# Fitting a helical minibinder to a fungal CoA-binding domain

The binder covered a patch of the target where loops rich in glycine and proline ran beside helices carrying a tyrosine, a valine and several charged side chains. The target was a fungal CoA-binding domain-containing protein, and the binder was a 67-residue helical miniprotein. All structures and binding effects described here were computed, not measured.

Target sequence: MPGTPEAKTVFLRAPQFAVVGASKDQTKYGTKVLQWYLARDKTVTPVHPKEDELEGVKAVRALADLPDPSHTSVSIITNPKITLGLLEQAKALDIPSVWLQPGAEDETVIQFIKENGLEDRAIYGGPCVLVEGDGILKSVL

Starting binder: SENLAKRIVKEFMKKMKKLVKDEEDLNRTKIYAKYLIRKYGESPYISKEDLKELERMIEEFERIMLQ

Predicted structure:
Amino acid sequence: MPGTPEAKTVFLRAPQFAVVGASKDQTKYGTKVLQWYLARDKTVTPVHPKEDELEGVKAVRALADLPDPSHTSVSIITNPKITLGLLEQAKALDIPSVWLQPGAEDETVIQFIKENGLEDRAIYGGPCVLVEGDGILKSVL
Amino acid sequence: SENLAKRIVKEFMKKMKKLVKDEEDLNRTKIYAKYLIRKYGESPYISKEDLKELERMIEEFERIMLQ
Repeated sequence: MPGTPEAKTVFLRAPQFAVVGASKDQTKYGTKVLQWYLARDKTVTPVHPKEDELEGVKAVRALADLPDPSHTSVSIITNPKITLGLLEQAKALDIPSVWLQPGAEDETVIQFIKENGLEDRAIYGGPCVLVEGDGILKSVL
Repeated sequence: SENLAKRIVKEFMKKMKKLVKDEEDLNRTKIYAKYLIRKYGESPYISKEDLKELERMIEEFERIMLQ
């Protein structure tokens, strides 16, 4: 089953994080995920196609523009079509771990994960960092 | 573990009732609730009747939030 405790631990041990799916709307799950990282003093970069800054932090336009993609765990809160494109980029950039929040995947996304050797680096199938993240952080501190 | 699982899902649904503001986030909440039911449904301590009750709770939550 995707989303093992080990995969979640690896995800949260990263030195840096990115969030795709935050916006200026404070009520959206994606923005709450960005806020979650900031409240815990994590180094986190929002990825947004148009915004220069979200939640007081400089945003980048694409995963390729992250300061250090190969040492960044990426939280994905997007519709499945956008998620698919992000996973193609994540594979190309050697992003070590991705967390697909609830609603980010469909069957096409899941098949891509399985066919492209990403199953050991992807958390999917429903898990939510807002609910499980603090318990995992206690075990990795 | 059986009573703990039901309590976890019930408390999650109650908390999200106050936070969900639109249909997109309602859908995300339902998906996570179903994930919890699957996760605990693999436990030998959870009865089929408990799983049915939890599934009905998700349906009731959706019905209330779409009013």

At the start, the binder's second helix supplied most of the interface. Its Arg28, Ile31 and Tyr32 gathered around target Pro102, while its Tyr35 and Arg38 met the target loop from Gly125 to Pro127. Each variant was made from, and compared with, the incumbent, the best design up to that point.

## The margins of the interface

Per the model, I37K moved binding sharply upward from the starting design. Neither isoleucine nor lysine at this second-helix position kept a steady target contact. Elsewhere, binder Met16, Leu19 and Asp22 gained packing against target Cys128, Tyr29 and Lys28, respectively. The benefit was probably indirect, perhaps through better seating of the helices, and the variant became the incumbent.

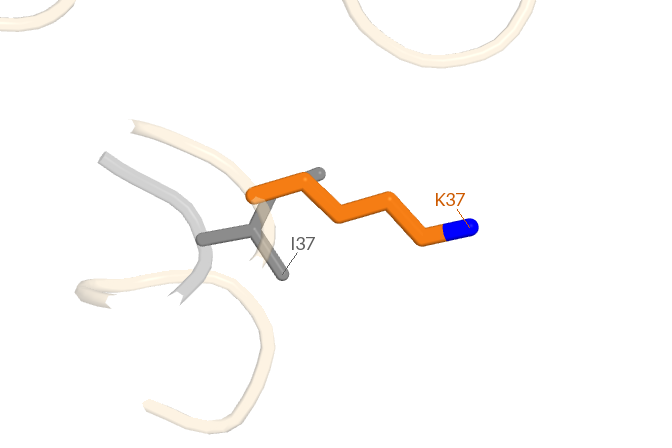
I37K, with the old side chain gray and the new one orange; target residues, blue in close-ups, are too distant to appear here. Dashes in these pictures mark polar contacts in a single prediction; the text follows the consensus of the predictions, so the two can differ.

For predicted binding, K14E/K37V was very harmful. Neither binder lysine had steadily touched the target, yet the variant could not be placed with confidence. Returning a hydrophobic residue to position 37 may have undone the earlier gain, but the charge reversal in the first helix could also have been responsible.

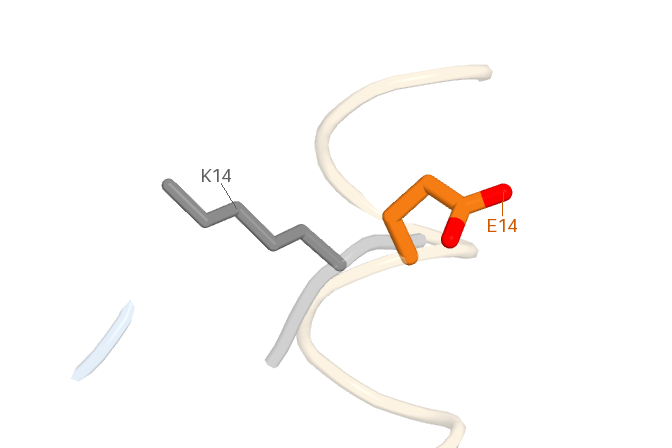
K14E, with no target residue near enough to draw.

The computed verdict on E24K was greatly reduced binding. Binder Glu24, early in the second helix, had formed a salt bridge with target Lys28, and no reliable complex emerged after the mutation. Turning an attractive pair into two positive charges was a plausible cause.

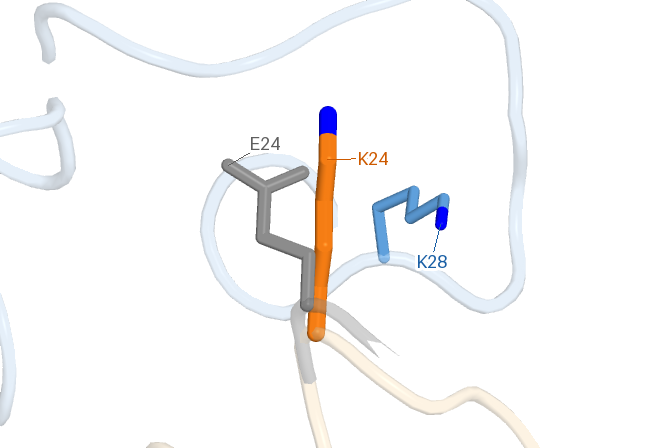
E24K beside target Lys28.

## The second helix and the glycine–proline loops

Y35A/R38H gave a much worse predicted binder. Binder Tyr35 had rested on target Gly126 and Pro127, and binder Arg38 had hydrogen-bonded to the backbone of target Gly125. The variant's placement was uncertain. Both replacements were shorter and may have failed to reach the loop, though their effects could not be separated.

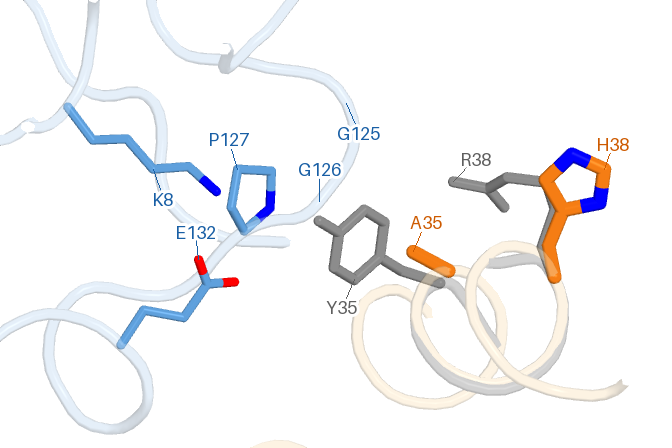
Y35A/R38H laid onto the earlier pose, with target Lys8, Gly125, Gly126, Pro127 and Glu132.

Modelled binding after I31K moved neither up nor down appreciably. Binder Ile31 had packed against target Pro102, and the lysine lay against neighbouring Gly103 instead. Its long hydrocarbon stem apparently made an adequate substitute, but the incumbent kept isoleucine.

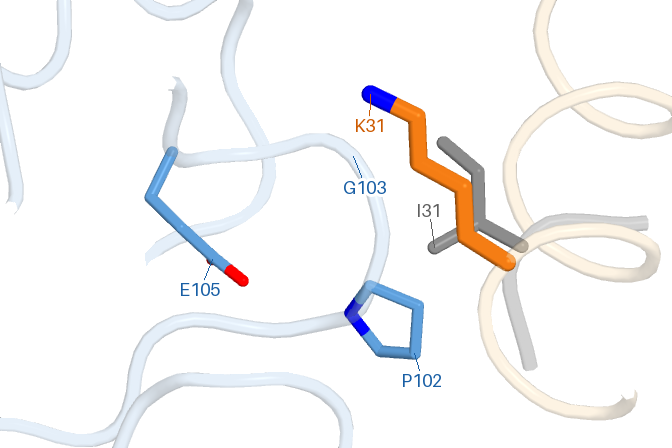
I31K near target Pro102, Gly103 and Glu105.

K15T/I31F was harmful to predicted binding. In the first helix, binder Lys15 had made a salt bridge with target Asp134 and a hydrogen bond to the backbone of target Leu130, despite lying near target Arg40. Threonine held no steady contact. Binder Phe31 only grazed target Pro102 and Gly103, so lost polar contacts, poorer packing or both could have explained the decline.

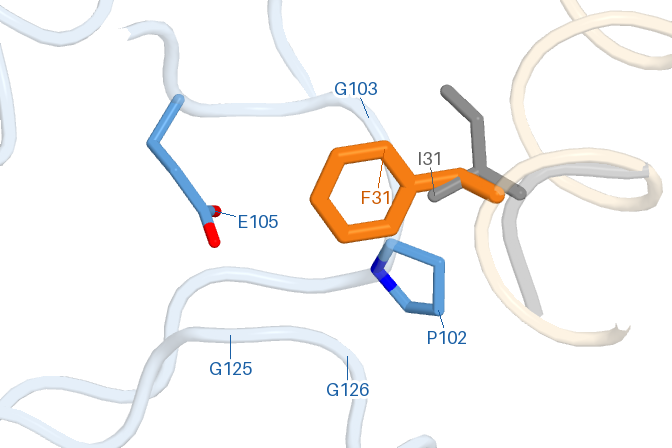
I31F with target Pro102, Gly103, Glu105, Gly125 and Gly126.

The model's verdict on Y32R was much weaker binding. Binder Tyr32 had nestled among target Pro102, Gly126, Pro127, Cys128 and Val131 while hydrogen-bonding to target Glu132. Arginine left no dependable bound arrangement. Although it could in principle pair with the glutamate, a flexible, charged chain probably suited this largely nonpolar site less well than the ring.

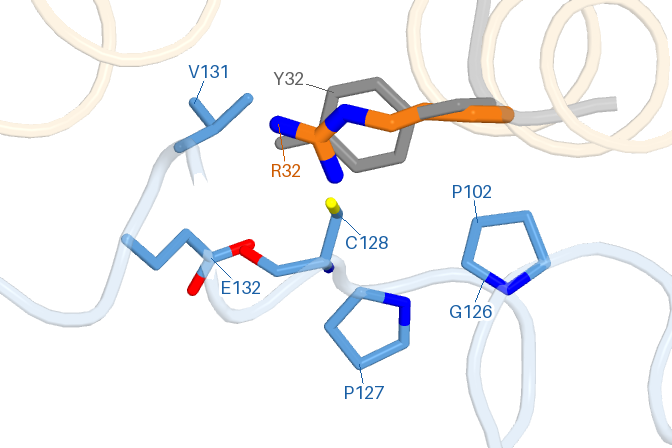
Y32R laid onto the earlier pose, among target Pro102, Pro127, Cys128, Val131 and Glu132.

E11A/Y32N made a far worse binder in the calculation, with no trustworthy docking. Binder Glu11 had leaned on target Val131 from the first helix, and asparagine was presumably too small to fill the space of binder Tyr32. Loss of the ring was the likelier cause, though this variant did not isolate it.

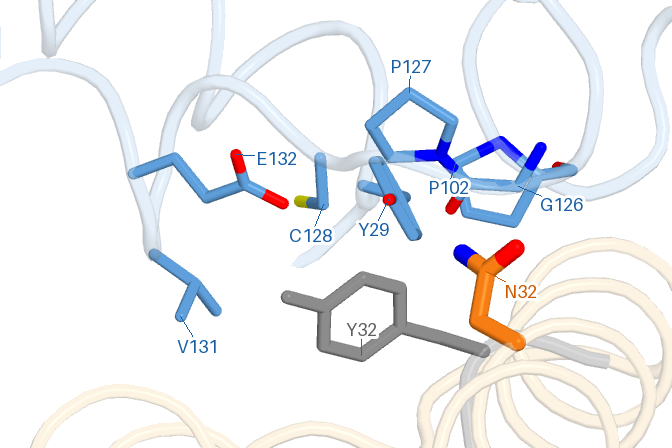
Y32N laid onto the earlier pose, with target Tyr29, Pro102, Pro127, Cys128, Val131 and Glu132.

Relative to the incumbent, R28L/I31Q sent predicted binding steeply downward. Binder Arg28 had lain against target Tyr29, Ile77 and Pro102 and hydrogen-bonded to that proline's backbone, a bond leucine's side chain cannot make. Glutamine also put a polar group where binder Ile31 had met the proline. Either change may have contributed, and the binder's position was left unresolved.

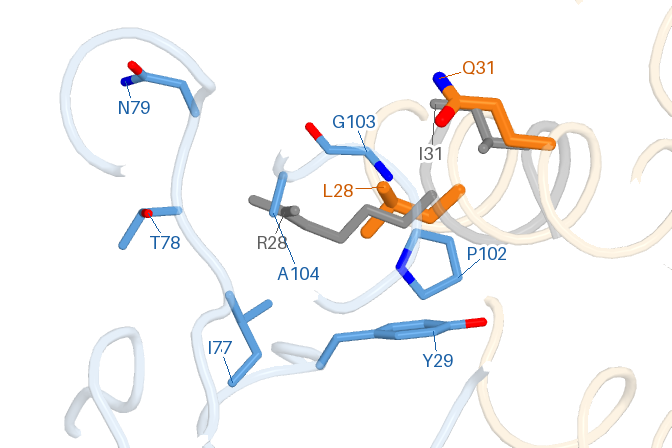
R28L/I31Q near target Tyr29, Ile77, Pro102 and Gly103.

For modelled binding, E24D/I31F was strongly detrimental, and no convincing complex formed. Aspartate kept the charge of binder Glu24 but shortened its reach toward target Lys28, while phenylalanine added bulk beside target Pro102. Phe31 had now appeared in two poorer variants, which cast suspicion on it without establishing its role.

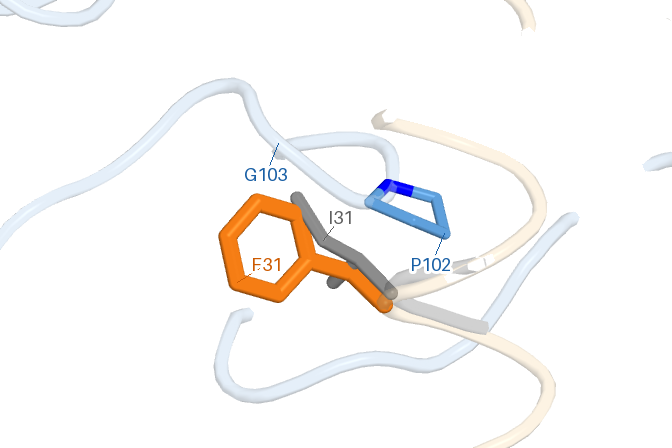
I31F beside target Pro102 and Gly103.

The predicted verdict on R28P was severely reduced binding, without a well-defined placement. Proline could supply neither the long side chain that binder Arg28 had laid against target Tyr29 and Ile77 nor its hydrogen bond to target Pro102. Lacking a backbone amide hydrogen, it may also have distorted the second helix.

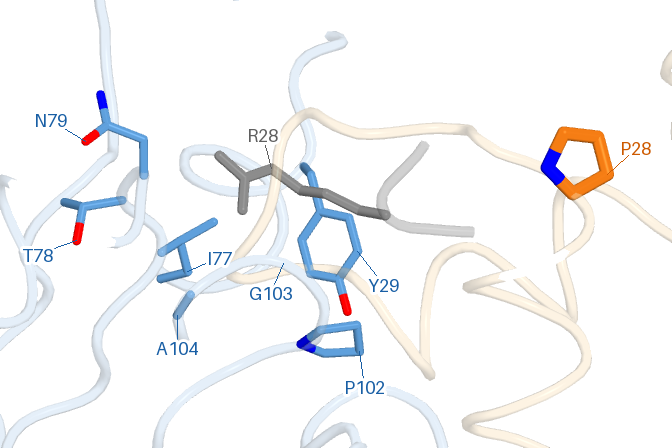
R28P laid onto the earlier pose, with target Tyr29, Ile77, Pro102 and Gly103.

## Target Val131, Glu132 and the adjoining loops

I8H produced a far poorer predicted binder. Ile8, in the binder's first helix, had packed against target Glu132, and the histidine variant could not be docked reliably. A polar ring probably fitted badly where an aliphatic side chain had sat.

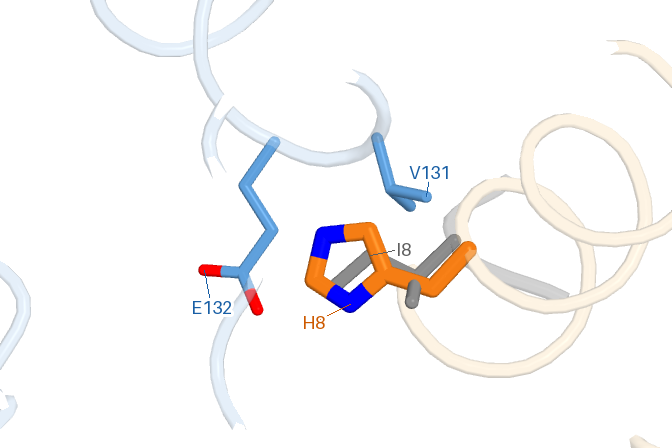
I8H near target Val131 and Glu132.

Per the model, binding fell a long way after R28L/Y35K. The pair removed both the binder arginine that bonded to target Pro102 and the binder ring that covered target Gly126 and Pro127. With no credible bound structure, the loss could not be assigned to either, although every replacement of Arg28 had come with a large drop.

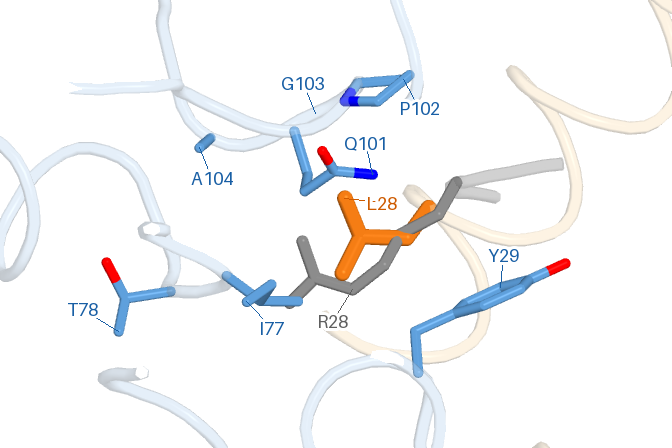
R28L with target Tyr29, Ile77, Gln101, Pro102 and Gly103.

For predicted binding, I8L was beneficial. Binder Leu8 kept the contact with target Glu132 and also reached target Val131. Leucine branches farther from the backbone than isoleucine, which may have brought its methyl groups against the valine. This variant became the incumbent, carrying I8L with I37K.

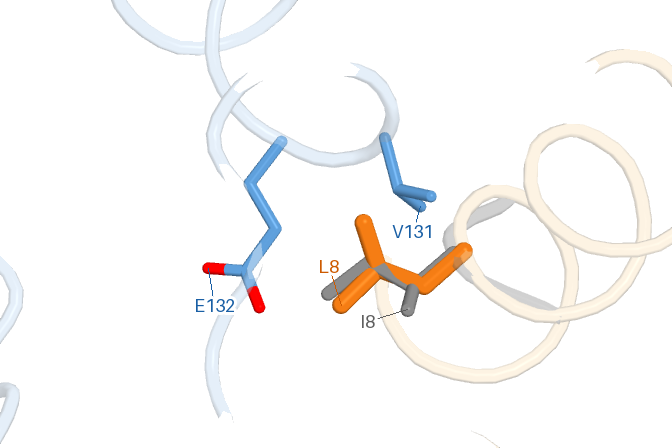
I8L near target Val131 and Glu132.

The computed verdict on I31N was reduced binding. Binder Asn31 still met target Pro102 and added Gly103, but binder Glu11 lost its packing on target Val131, and binder Lys15 no longer sat near target Arg40. Given that lysine had been tolerated, a shortage of nonpolar surface seemed a better explanation than polarity alone.

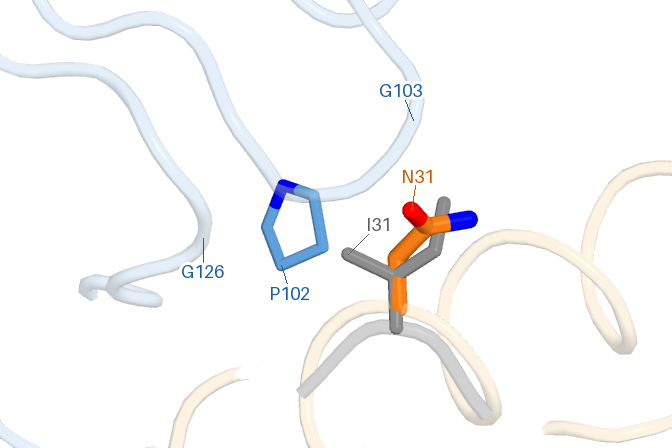
I31N beside target Pro102, Gly103 and Gly126.

Y35L/M57E yielded a better predicted binder, in a shifted pose. Binder Leu35 covered target Gly126 and Pro127 as tyrosine had. In the third helix, binder Met57 had made no steady contact, whereas Glu57 packed against target Val131 despite the like charge of nearby target Glu132. Binder Glu60 also reached that valine, and binder Phe61 met both it and target Cys128.

Meanwhile, binder Leu8 left target Glu132, binder Glu11 left target Val131, and binder Lys15 moved away from target Arg40. The third helix appeared to be taking over from the first, although neither mutation could be credited alone. Both passed into the new incumbent.

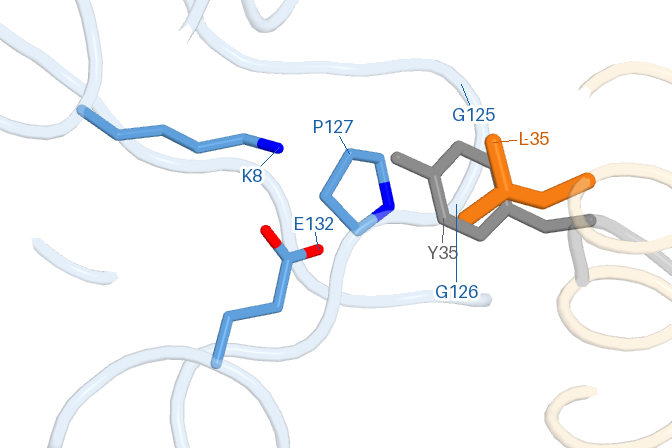
Y35L with target Lys8, Gly125, Gly126, Pro127 and Glu132.

Modelled binding moved upward after E24D/L35Y. The restored binder Tyr35 lay along target Gly125, Gly126 and Pro127 and hydrogen-bonded to target Lys8 and Glu132, while binder Lys39 gained a salt bridge with that glutamate. Binder Glu24 had only brushed target Lys28 in this pose, and Asp24 held no steady contact. The contacts pointed to the tyrosine's ring and hydroxyl as the likely source of the gain, without proving it. This variant became the incumbent.

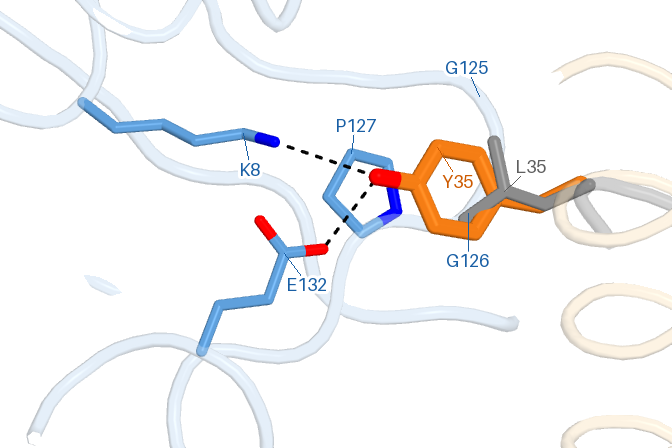
L35Y with target Lys8, Gly125, Gly126, Pro127 and Glu132.

Y32H gave a much worse binder in the model. Binder Tyr32 had by then packed only against target Cys128, whereas histidine also touched target Pro102, Pro127 and Val131 and bonded to the backbone of target Gly126. The pose shifted, and binder Asp25 engaged target Lys28 and Tyr29. However, binder Arg56 and Glu60 lost target Val131, and binder Ile64 lost target Tyr29. The smaller ring may have gained its local contacts at the expense of the third helix's seating.

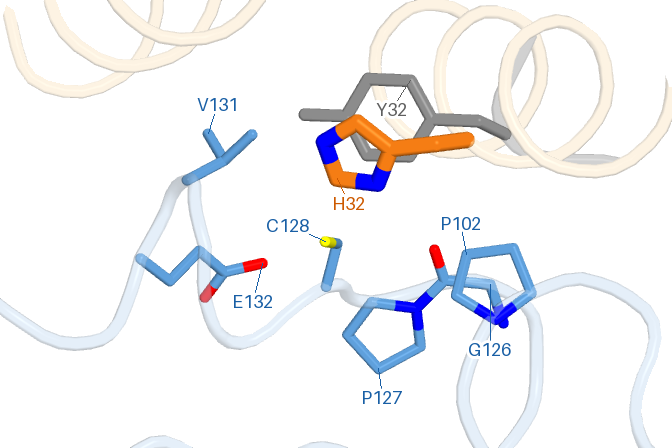
Y32H among target Pro102, Gly126, Pro127, Cys128, Val131 and Glu132.

## The whole interface

The best design carried I8L/E24D/I37K/M57E. It was predicted to bind far better than the starting design, and its interface was modelled with confidence.

Final binder: SENLAKRLVKEFMKKMKKLVKDEDDLNRTKIYAKYLKRKYGESPYISKEDLKELEREIEEFERIMLQ

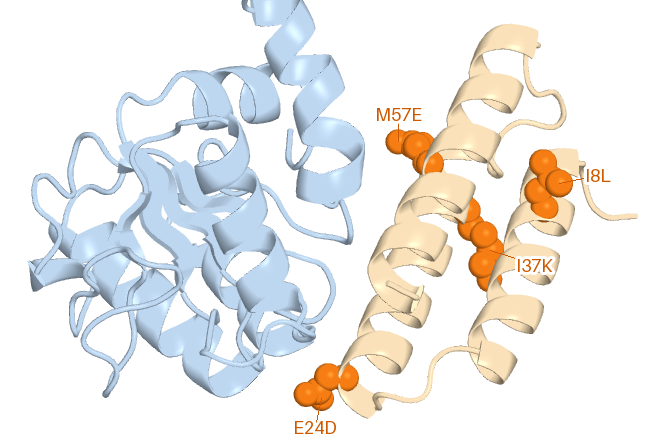
The final complex, with the target pale blue, the binder pale orange and the side chains changed by I8L/E24D/I37K/M57E as orange spheres.

The predictions favored a second helix that covered the target's prolines and hydrogen-bonded to the exposed loop backbone. On the binder, that meant arginine at 28 for target Pro102, tyrosine at 32 against target Cys128, and a side chain with ample aliphatic surface at 31. Paired mutations also supported tyrosine at 35, reaching target Lys8 and Glu132, and arginine at 38 for target Gly125. In the preferred pose, the third helix added Glu57, Glu60 and Phe61 around target Val131, and hydrophobic Ile64 and Met65 against target Tyr29.

Binder Lys37 and Leu8 were each favored when introduced, though neither belonged to the final interface. The predictions argued against replacing binder Arg28 or Tyr32, and against lysine at 24, histidine at 8, and asparagine or possibly phenylalanine at 31. They favored keeping the second and third helices seated together over adding contacts at any one position.